# Fitting a nanobody to mouse acyl-coenzyme A thioesterase 13

This site on mouse acyl-coenzyme A thioesterase 13 poses a mixed chemical problem. Its helices present greasy methionine, valine and leucine side chains beside charged lysine and glutamate, while neighbouring loops expose polar backbone. A binder has to cover the nonpolar surface without stranding the polar groups.

Target sequence: MSSMTQNLREVMKVMFKVPGFDRVLEKVTLVSAAPEKLICEMKVEEQHTNKLGTLHGGLTATLVDSISTMALMCTERGAPGVSVDMNITYMSPAKIGEEIVITAHILKQGKTLAFASVDLTNKTTGKLIAQGRHTKHLGN

Starting nanobody (VHH): QLQLVESGGGLVQAGGSMRLSCAASGSYDVIGVGWHRQAPGKQRELVAAISRGSTYYDDSVKGRFTISRDNTKNTVYLQMNSLKVEDTAVYYCARFQYSRGFKLYWGQGTQVTVSS

Co-folded model of the target and the binder:
């Protein structure tokens, strides 16, 4: 049986390359997938930036949403759920050419709600770019 | 008990056409389906995919291959036109469910050989 990381890489190829909103994440690569923790990377390119040439805040929000959802899917009871709340703190810019690390953790998974965190950090310096919280309803 | 059965492979001359089928037995929510291929000595690569009616094609096959889905037969097709010798490979269908740990199911493969 393939590892969780290997399976998720295949799923990401389909999910992020097929036309649709999620294709904005097509340059995201999976570093590792484990229960309750997912690590991805992305190089900031022109299509990812706002008019000032830094990582678009909307794309940061999309990374928080999608990567935490994928982390939730990797848990034993994994389900995509629906978003209830998402909070994002933007702390420093990421410029074209910089690599970012996206680290998602499942902080708690109850019967009906899951709570996740996502950190965006500069790969070279480790500096915190943004931090998100994502609460999802799992359904029954 | 999910079984994926690929069919339609075989020998074809360059420039020819062939259609591959991937039928699944059982009733499953399948979010996405991909066709992969593995040429001798190469890594398995994604060739085409379909999810919710949206499609993806690798640049090497874009314009020549078409993926389609028949939900009434739980079958996905890969229509391959203008075949080239470099399309020679074992073709695998893969189906995934977007639930409970990203379940990924593979068929056993069907050989496509394109002769010059």
């Amino acid at each position: 049986m393939s590892s969780m990381t290997q399976n998720l890489r295949e799923v990401m190829k389909v999910m992020f390359k097929v036309p649709g909103f999620d294709r904005v994440l097509e340059k995201v690569t999976l570093v590792s997938a484990a229960p309750e923790k997912l690590i991805c990377e992305m190089k900031v390119e022109e299509q990812h930036t706002n008019k000032l040439g830094t990582l678009h805040g909307g794309l940061t929000a999309t990374l928080v949403d999608s990567i935490s959802t994928m982390a939730l899917m990797c848990t034993e009871r994994g389900a995509p759920g629906v978003s209830v709340d998402m909070n994002i703190t933007y702390m420093s810019p990421a410029k074209i050419g910089e690599e970012i690390v996206i680290t998602a953790h499942i902080l708690k998974q109850g019967k009906t709600l899951a709570f996740a965190s996502v950190d965006l950090t500069n790969k070279t310096t480790g500096k915190l770019i943004a931090q998100g919280r994502h609460t999802k309803h799992l359904g029954n | 008990q999910l079984q994926l059965v690929e069919s339609g492979g075989g020998l074809v001359q360059a420039g020819g056409s062939m259609r591959l089928s991937c039928a699944a037995s059982g009733s499953y929510d399948v979010i996405g389906v991909g066709w992969h291929r593995q040429a001798p000595g190469k890594q398995r690569e994604l060739v085409a995919a379909i999810s919710r009616g949206s499609t993806y094609y690798d640049d090497s096959v874009k314009g020549r291959f078409t993926i389609s889905r028949d939900n009434t037969k739980n079958t996905v097709y890969l229509q391959m036109n203008s075949l080239k010798v470099e399309d020679t490979a074992v073709y695998y269908c893969a189906r995934f469910q977007y639930s409970r740990g990203f379940k990924l199911y593979w068929g056993q493969g069907t050989q496509v050989t394109v002769s010059s």

All structures and outcomes here are computed, not measured. Numbering runs sequentially along each chain and follows no antibody scheme. Mutations are always in the binder, and target residues are labelled as such. Each step modifies the running best, initially the starting nanobody, and is compared with it.

## Step 1

Q: In CDR2, A49 touches target V14 and S54 hydrogen-bonds to target P19. In CDR3, Y98 and F102 share target M73. Which way does A49S/S54I/Y98S/F102M move binding?

A: Predicted binding deteriorates sharply. No reliable pose emerges, so the loss of two aromatic rings is only a possible cause.

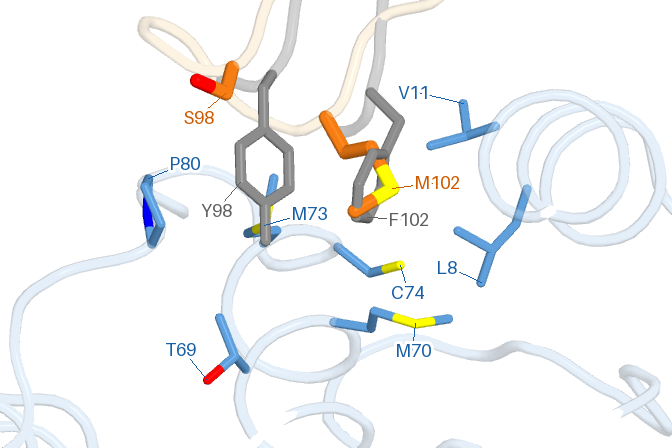
F102M and Y98S near target L8, M73 and P80, with old side chains gray, new ones orange and target residues blue. Throughout, dashed lines are the polar contacts of just the one model drawn; some don't hold up in repeat predictions, and the text doesn't count them.

## Step 2

Q: A49 and CDR3's F96 meet target V14, while S99 grazes target G78 and R100 bonds to its backbone. Is complex formation favoured by A49V/F96W/S99M/R100L?

A: It is predicted to be disfavoured. V49 and W96 reach target V18, the pose shifts, and hydrogen bonds to target E10 and P19 disappear. The added bulk may displace the binder.

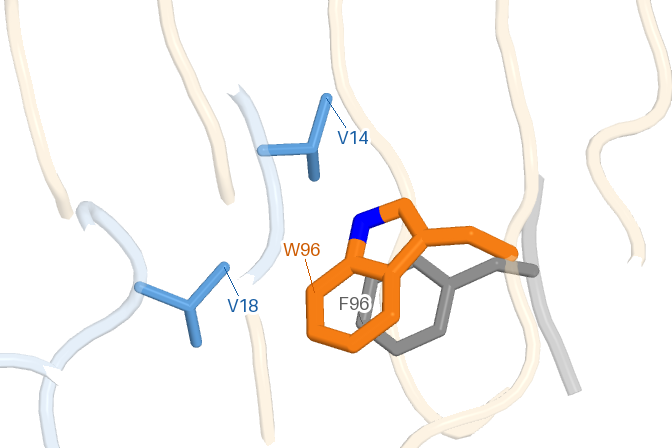
F96W beside target V14 and V18, with the old binder laid onto the new pose.

## Step 3

Q: S54 bonds to target P19, and F102 nestles among target L8, V11, M70, M73 and C74. How does S54R/F102P alter recognition?

A: Modelled recognition is about the same, so the starting design stays. R54 keeps the bond and P102 still meets target L8 and M73, suggesting that a large ring is dispensable there.

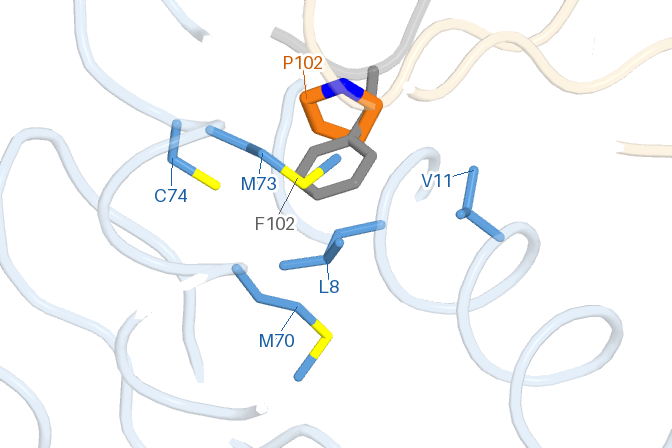
F102P among target L8, V11, M73 and C74.

## Step 4

Q: S54 contacts target P19, Y56 target K17 and V18, R100 target G78, and L104 target N7 and E10. Would S54W/Y56D/R100Q/L104K compromise the binder's hold?

A: Yes, the predicted hold weakens. K104 forms a salt bridge with target E10, but D56 has no lasting contact. Losing the tyrosine's packing may outweigh the new charge pair.

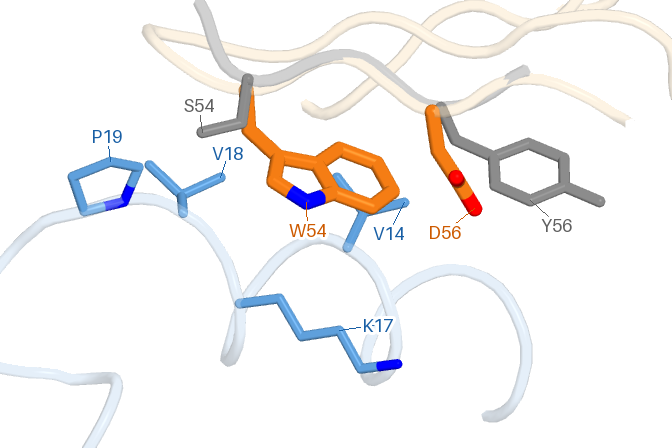
S54W and Y56D near target K17, V18 and P19, with the old binder laid onto the new pose.

## Step 5

Q: Y56 lies against target K17 and V18, while G101 bonds to target M73 and F102 packs beside it. In which direction does Y56W/G101Y/F102I shift binding?

A: No clear change is predicted, and the mutations are dropped. W56 keeps the tyrosine's partners, I102 takes over the backbone bond to target M73, and Y101 bonds to target G78. Similar contacts seem to replace the old ones.

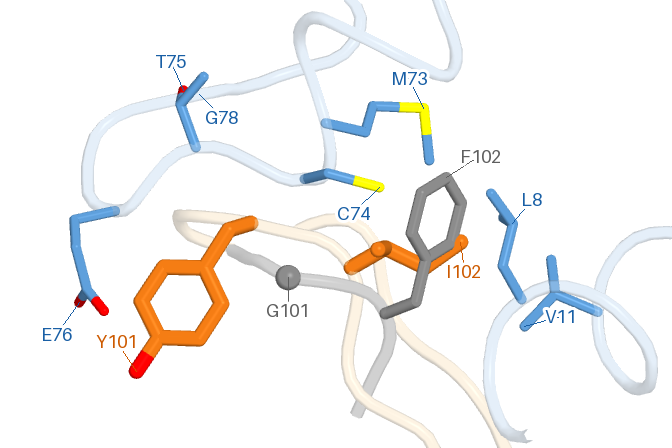
F102I and G101Y near target M73, E76 and G78.

## Step 6

Q: V30 and Q97 lack steady contacts, R100 bonds to target G78, and F102 spans target L8 and M73. Does V30N/Q97R/R100N/F102P favour or disfavour the complex?

A: The modelled complex is disfavoured. P102 keeps some packing, but N100 only brushes target E76 and R77. Losing the backbone bond may contribute, though no mutation is isolated.

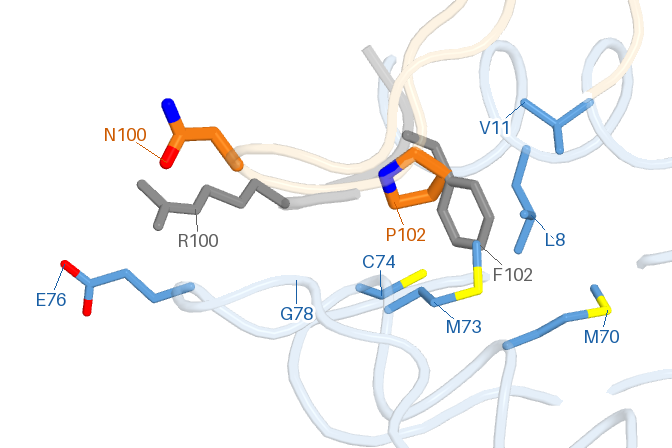
F102P and R100N near target L8, M73, E76 and G78.

## Step 7

Q: S51 grazes target V18, S54 bonds to target P19, and Y98 covers target M73 and P80. What does S51L/S54R/Y98S do to recognition?

A: Predicted recognition is essentially unchanged, and the running best stands. In a shifted pose, L51 meets target V14 and M15, and S98 bonds to the backbone of target G78, perhaps offsetting the lost ring.

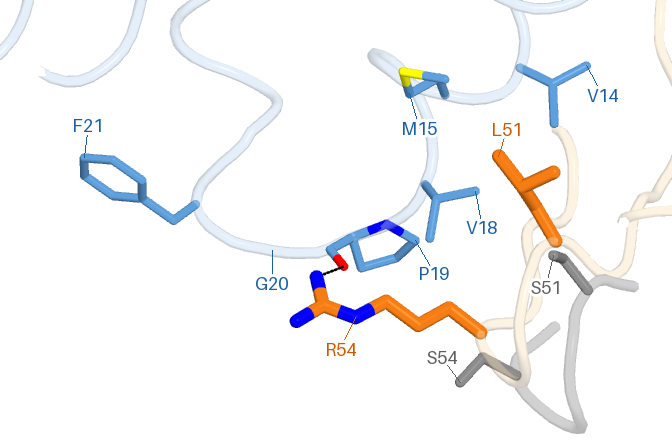
S54R and S51L near target V14, M15 and P19, with the old binder laid onto the new pose.

## Step 8

Q: F96 rests on target V11, V14 and M15, S99 grazes target G78, and L104 meets target N7 and E10. Would F96Y/S99A/L104V compromise the hold?

A: Unlikely; the hold is predicted to tighten, and this becomes the running best. Y96 lies against target E10 and V14, A99 skims target M73, and V104 meets target N7. Binder I31 and Y98 pick up target M15. Tyrosine may suit this border between polar and greasy surface, although the three mutations share the credit.

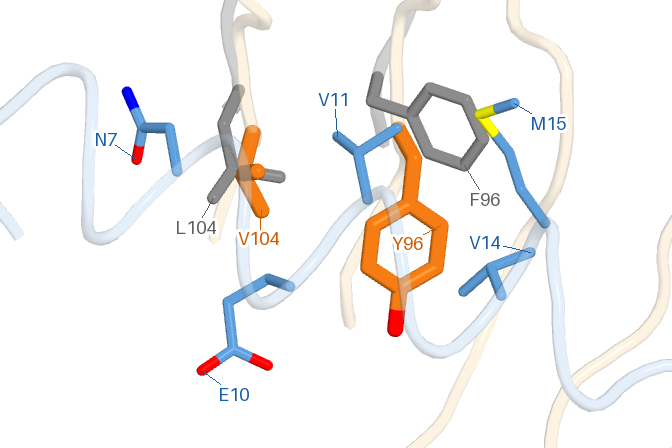
F96Y and L104V against target N7, E10 and V14.

## Step 9

Q: CDR1's I31 and CDR3's Y98 share target M15, S51 meets target V18, and R100 now bonds to the backbone of target E76. Which way does I31W/S51F/Y98W/R100M move binding?

A: Computed binding deteriorates. W31 and W98 reach target M73, and F51 covers target V14, M15 and V18, but G101 loses its backbone bond to target M73. The larger rings may disturb how CDR3 sits.

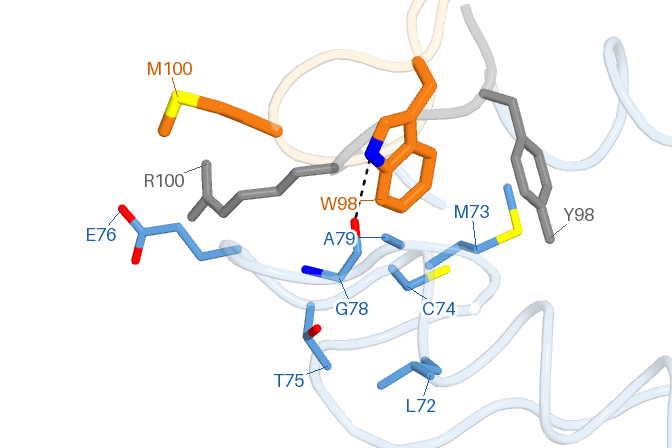
Y98W and R100M near target M73, E76 and G78, with the old binder laid onto the new pose.

## Step 10

Q: T55 skims target V18 and P19, Y56 covers target K17 and V18, and R100 and F102 hydrogen-bond to target E76 and N7 respectively. Is complex formation favoured by T55W/Y56E/R100L/F102L?

A: It is strongly disfavoured in the prediction. E56 gains a salt bridge with target R23, but L102 lacks the bond to target N7. An exposed charge pair may poorly repay the loss of that bond and two aromatic rings.

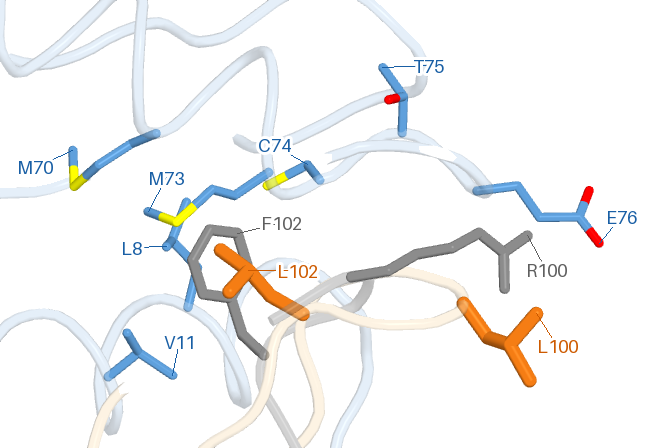
F102L and R100L near target L8, M73 and E76.

## Step 11

Q: S51 touches target V18, Y98 target M15, M73 and P80, R100 target E76 and R77, and F102 the patch around target L8. How does S51D/Y98A/R100P/F102P alter recognition?

A: Modelled recognition hardly changes, so nothing is carried forward. A98 still meets target M73, and P102 keeps the backbone bond to target N7. Compact side chains apparently suffice along this loop.

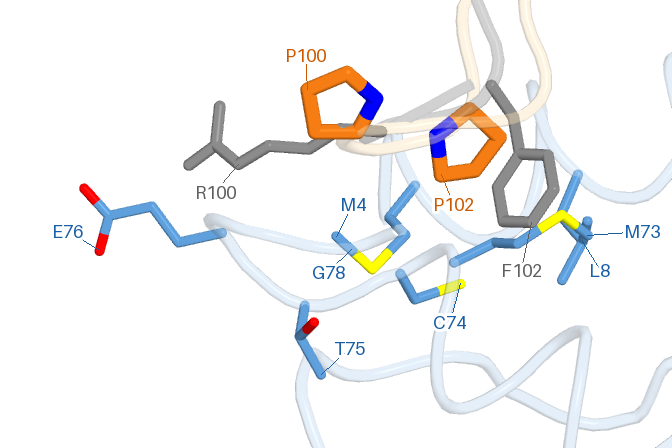
F102P and R100P near target M4, L8, C74 and E76.

## Step 12

Q: G32 grazes target V14, Y96 covers target E10 and V14, Y98 meets target M73, and R100 bonds to target E76. Would G32E/Y96R/Y98F/R100L compromise the hold?

A: Yes, the predicted hold is far weaker. There is no trustworthy pose to inspect, but placing two charges near nonpolar target V14 could be costly.

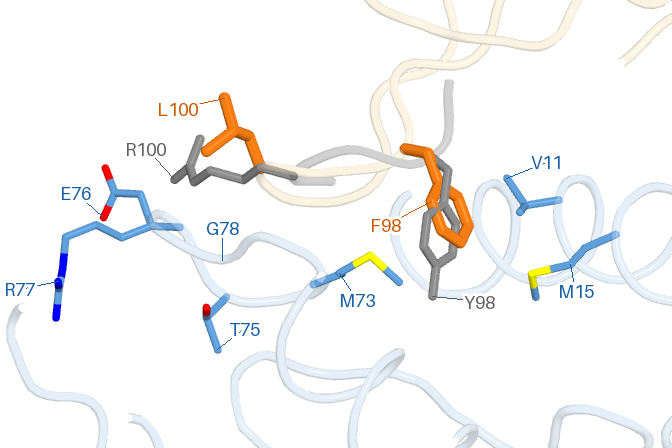
Y98F and R100L near target M15, M73 and E76.

## Step 13

Q: A49 skims target V14 and V18, Q97 grazes target V11, R100 bonds to target E76, and V104 meets target N7. In which direction does A49V/Q97V/R100L/V104Y shift binding?

A: Predicted binding falls steeply. V49 and Y104 add packing, but L100 makes only glancing contacts, and I31 and Y98 leave target M15. Leucine may be ill suited to the polar target loop it faces.

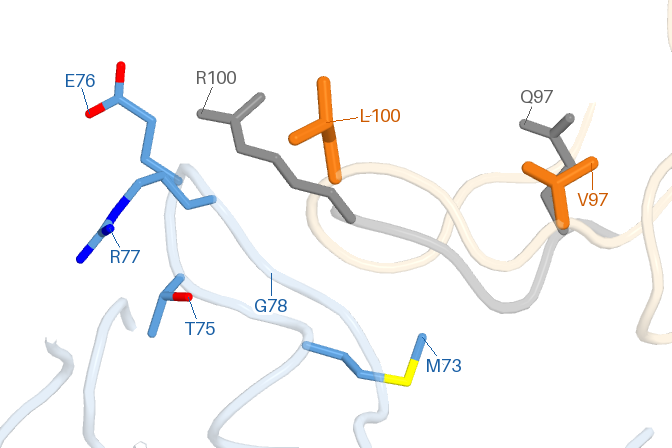
R100L and Q97V with target M73, E76, R77 and G78.

## Step 14

Q: D29 has no steady contact, T55 skims target V18 and P19, R100 bonds to target E76, and F102 covers the patch around target L8. Does D29A/T55A/R100P/F102P favour or disfavour the complex?

A: Formation is predicted to be favoured, giving a new running best. P102 bonds to target N7 and rests on target L8 and C74, while P100 merely brushes target G78. These sparser contacts do not explain the gain. Proline restricts the backbone and may preorganise CDR3, but the same pair brought no net gain in step 11, so the accompanying mutations probably matter.

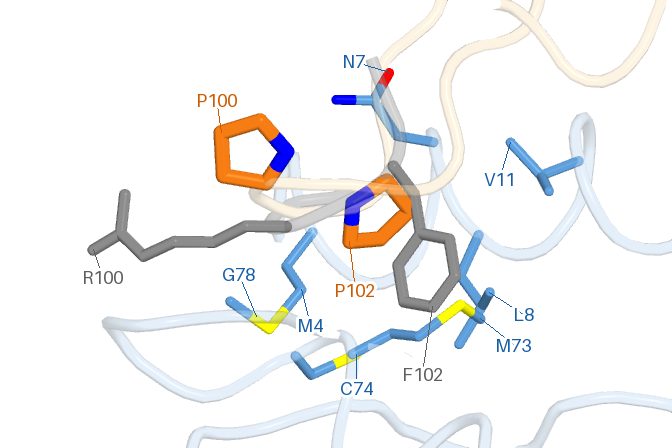
F102P and R100P near target N7, L8, C74 and G78.

## Step 15

Q: S54 rests on target P19, and A55 lightly touches target V18 and P19. What does S54R/A55T do to recognition?

A: Computed recognition worsens. R54 meets target V18 instead, and binder I31, L46 and S51 lose packing. Since S54R appeared in two neutral variants, the restored threonine or the combination may be responsible.

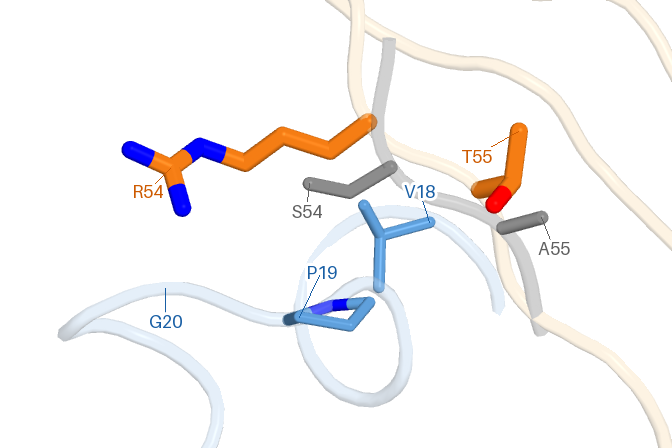
S54R and A55T beside target V18, P19 and G20.

## Step 16

Q: S54 touches target P19, and Y56 lies along target K17 and V18. Would S54H/Y56W compromise the hold?

A: Unlikely; the modelled hold stays about the same, and the running best is kept. Both new residues retain the old partners. As in step 5, another aromatic seems able to serve at binder position 56.

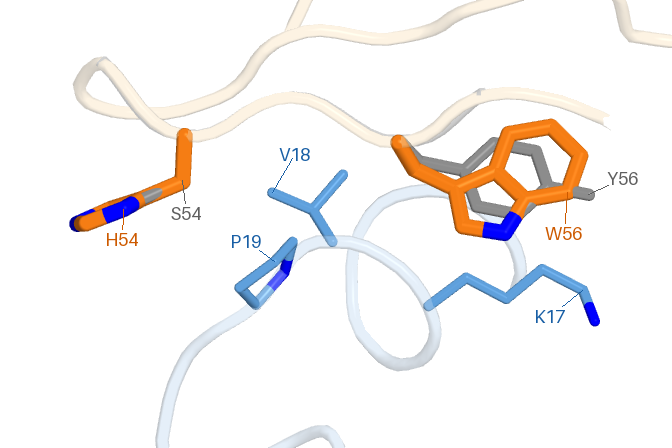
Y56W and S54H against target K17, V18 and P19.

## Step 17

Q: S54 meets target P19, while Y98 spans target M15, M73 and P80. Which way does S54R/Y98P move binding?

A: Predicted binding improves, and both mutations enter the running best. R54 stays on target P19 and P98 on target M73. G101 regains its backbone bond to target M73, and P100 settles against target G78. S54R accompanied no earlier gain, which points to proline shaping the loop, though Y98P is never tested alone.

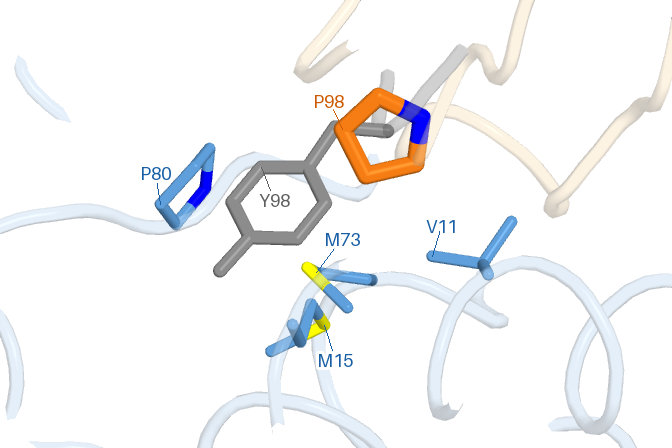
Y98P near target M15, M73 and P80.

## Step 18

Q: I31 covers target V14 and M15, V33 has no steady contact, A55 skims target V18 and P19, and K103 grazes target N7 and V11. Is complex formation favoured by I31Y/V33M/A55I/K103Y?

A: Formation is essentially unaffected in the prediction, and the mutations are dropped. Y31 keeps the same partners and the others remain peripheral, which may explain the indifference.

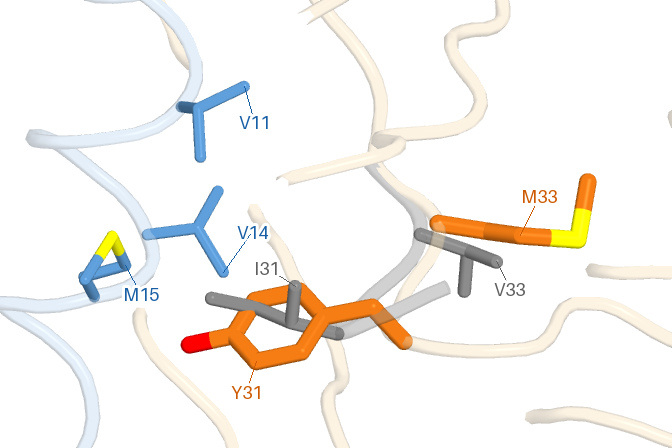
I31Y and V33M with target V11, V14 and M15.

## Step 19

Q: I31 meets target V14 and M15, G32 grazes target V14, S51 touches target V18, and A99 target M73. How does I31Y/G32A/S51E/A99S alter recognition?

A: Predicted recognition worsens. S99 keeps its partner, but Y31 loses steady contact and E51 scarcely reaches target V18. Y31 was tolerated in step 18, so the neighbouring methyl group or the new charge may disturb the fit.

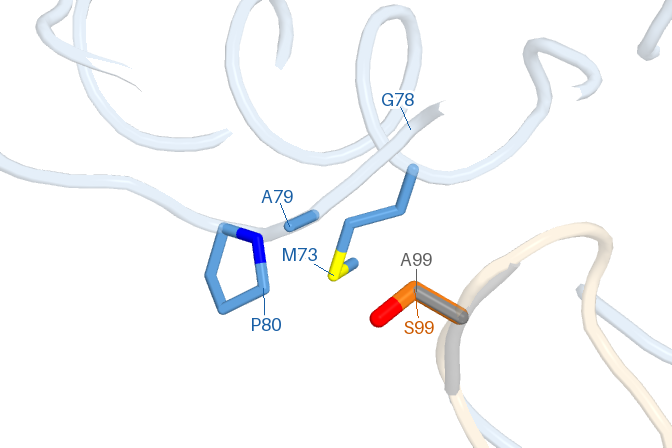
A99S near target M73, G78, A79 and P80.

## The resulting design

The overall best comes from step 17 and carries D29A/S54R/T55A/F96Y/Y98P/S99A/R100P/F102P/L104V. It is predicted to bind far better than the starting nanobody, with a confidently modelled interface.

Final sequence: QLQLVESGGGLVQAGGSMRLSCAASGSYAVIGVGWHRQAPGKQRELVAAISRGRAYYDDSVKGRFTISRDNTKNTVYLQMNSLKVEDTAVYYCARYQPAPGPKVYWGQGTQVTVSS

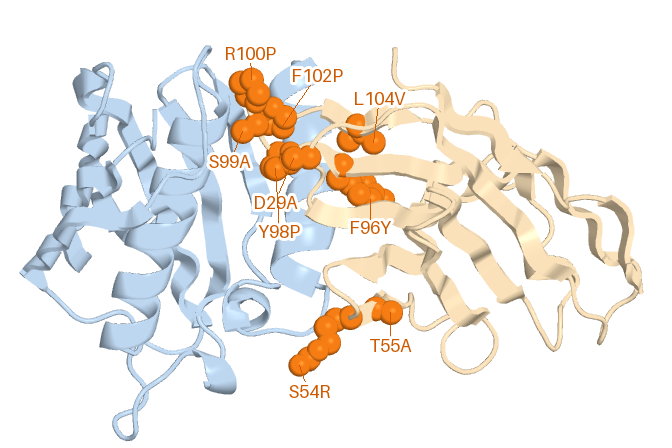
The final complex, with the target pale blue, the binder pale orange and side chains that differ from the start as orange spheres.

## What this target wants from a binder

The predictions favour a compact, proline-rich CDR3. Binder P98 and A99 rest on target M73, P100 on target G78, and P102 on target L8 and C74. Backbone hydrogen bonds join G101 to target M73 and P102 to target N7, suggesting that loop shape matters more here than side-chain size.

Along the target helix and the loop after it, the predictions favour tyrosine at binder position 96 against target E10 and V14, and an aromatic at 56 against target K17 and V18. Modest nonpolar side chains fill in, with I31 on target V14 and M15, framework L46 on target K13, and V104 on target N7 and E10. Small S51 meets target V18, while position 54 accepts serine, histidine or arginine beside target P19.

The choices to avoid are leucine at binder position 100, acidic residues at 56, charges at 32 and 96, and several bulky additions at once against the helix. These appear in variants with weaker predicted binding, though always alongside other mutations, so their individual costs remain inferences.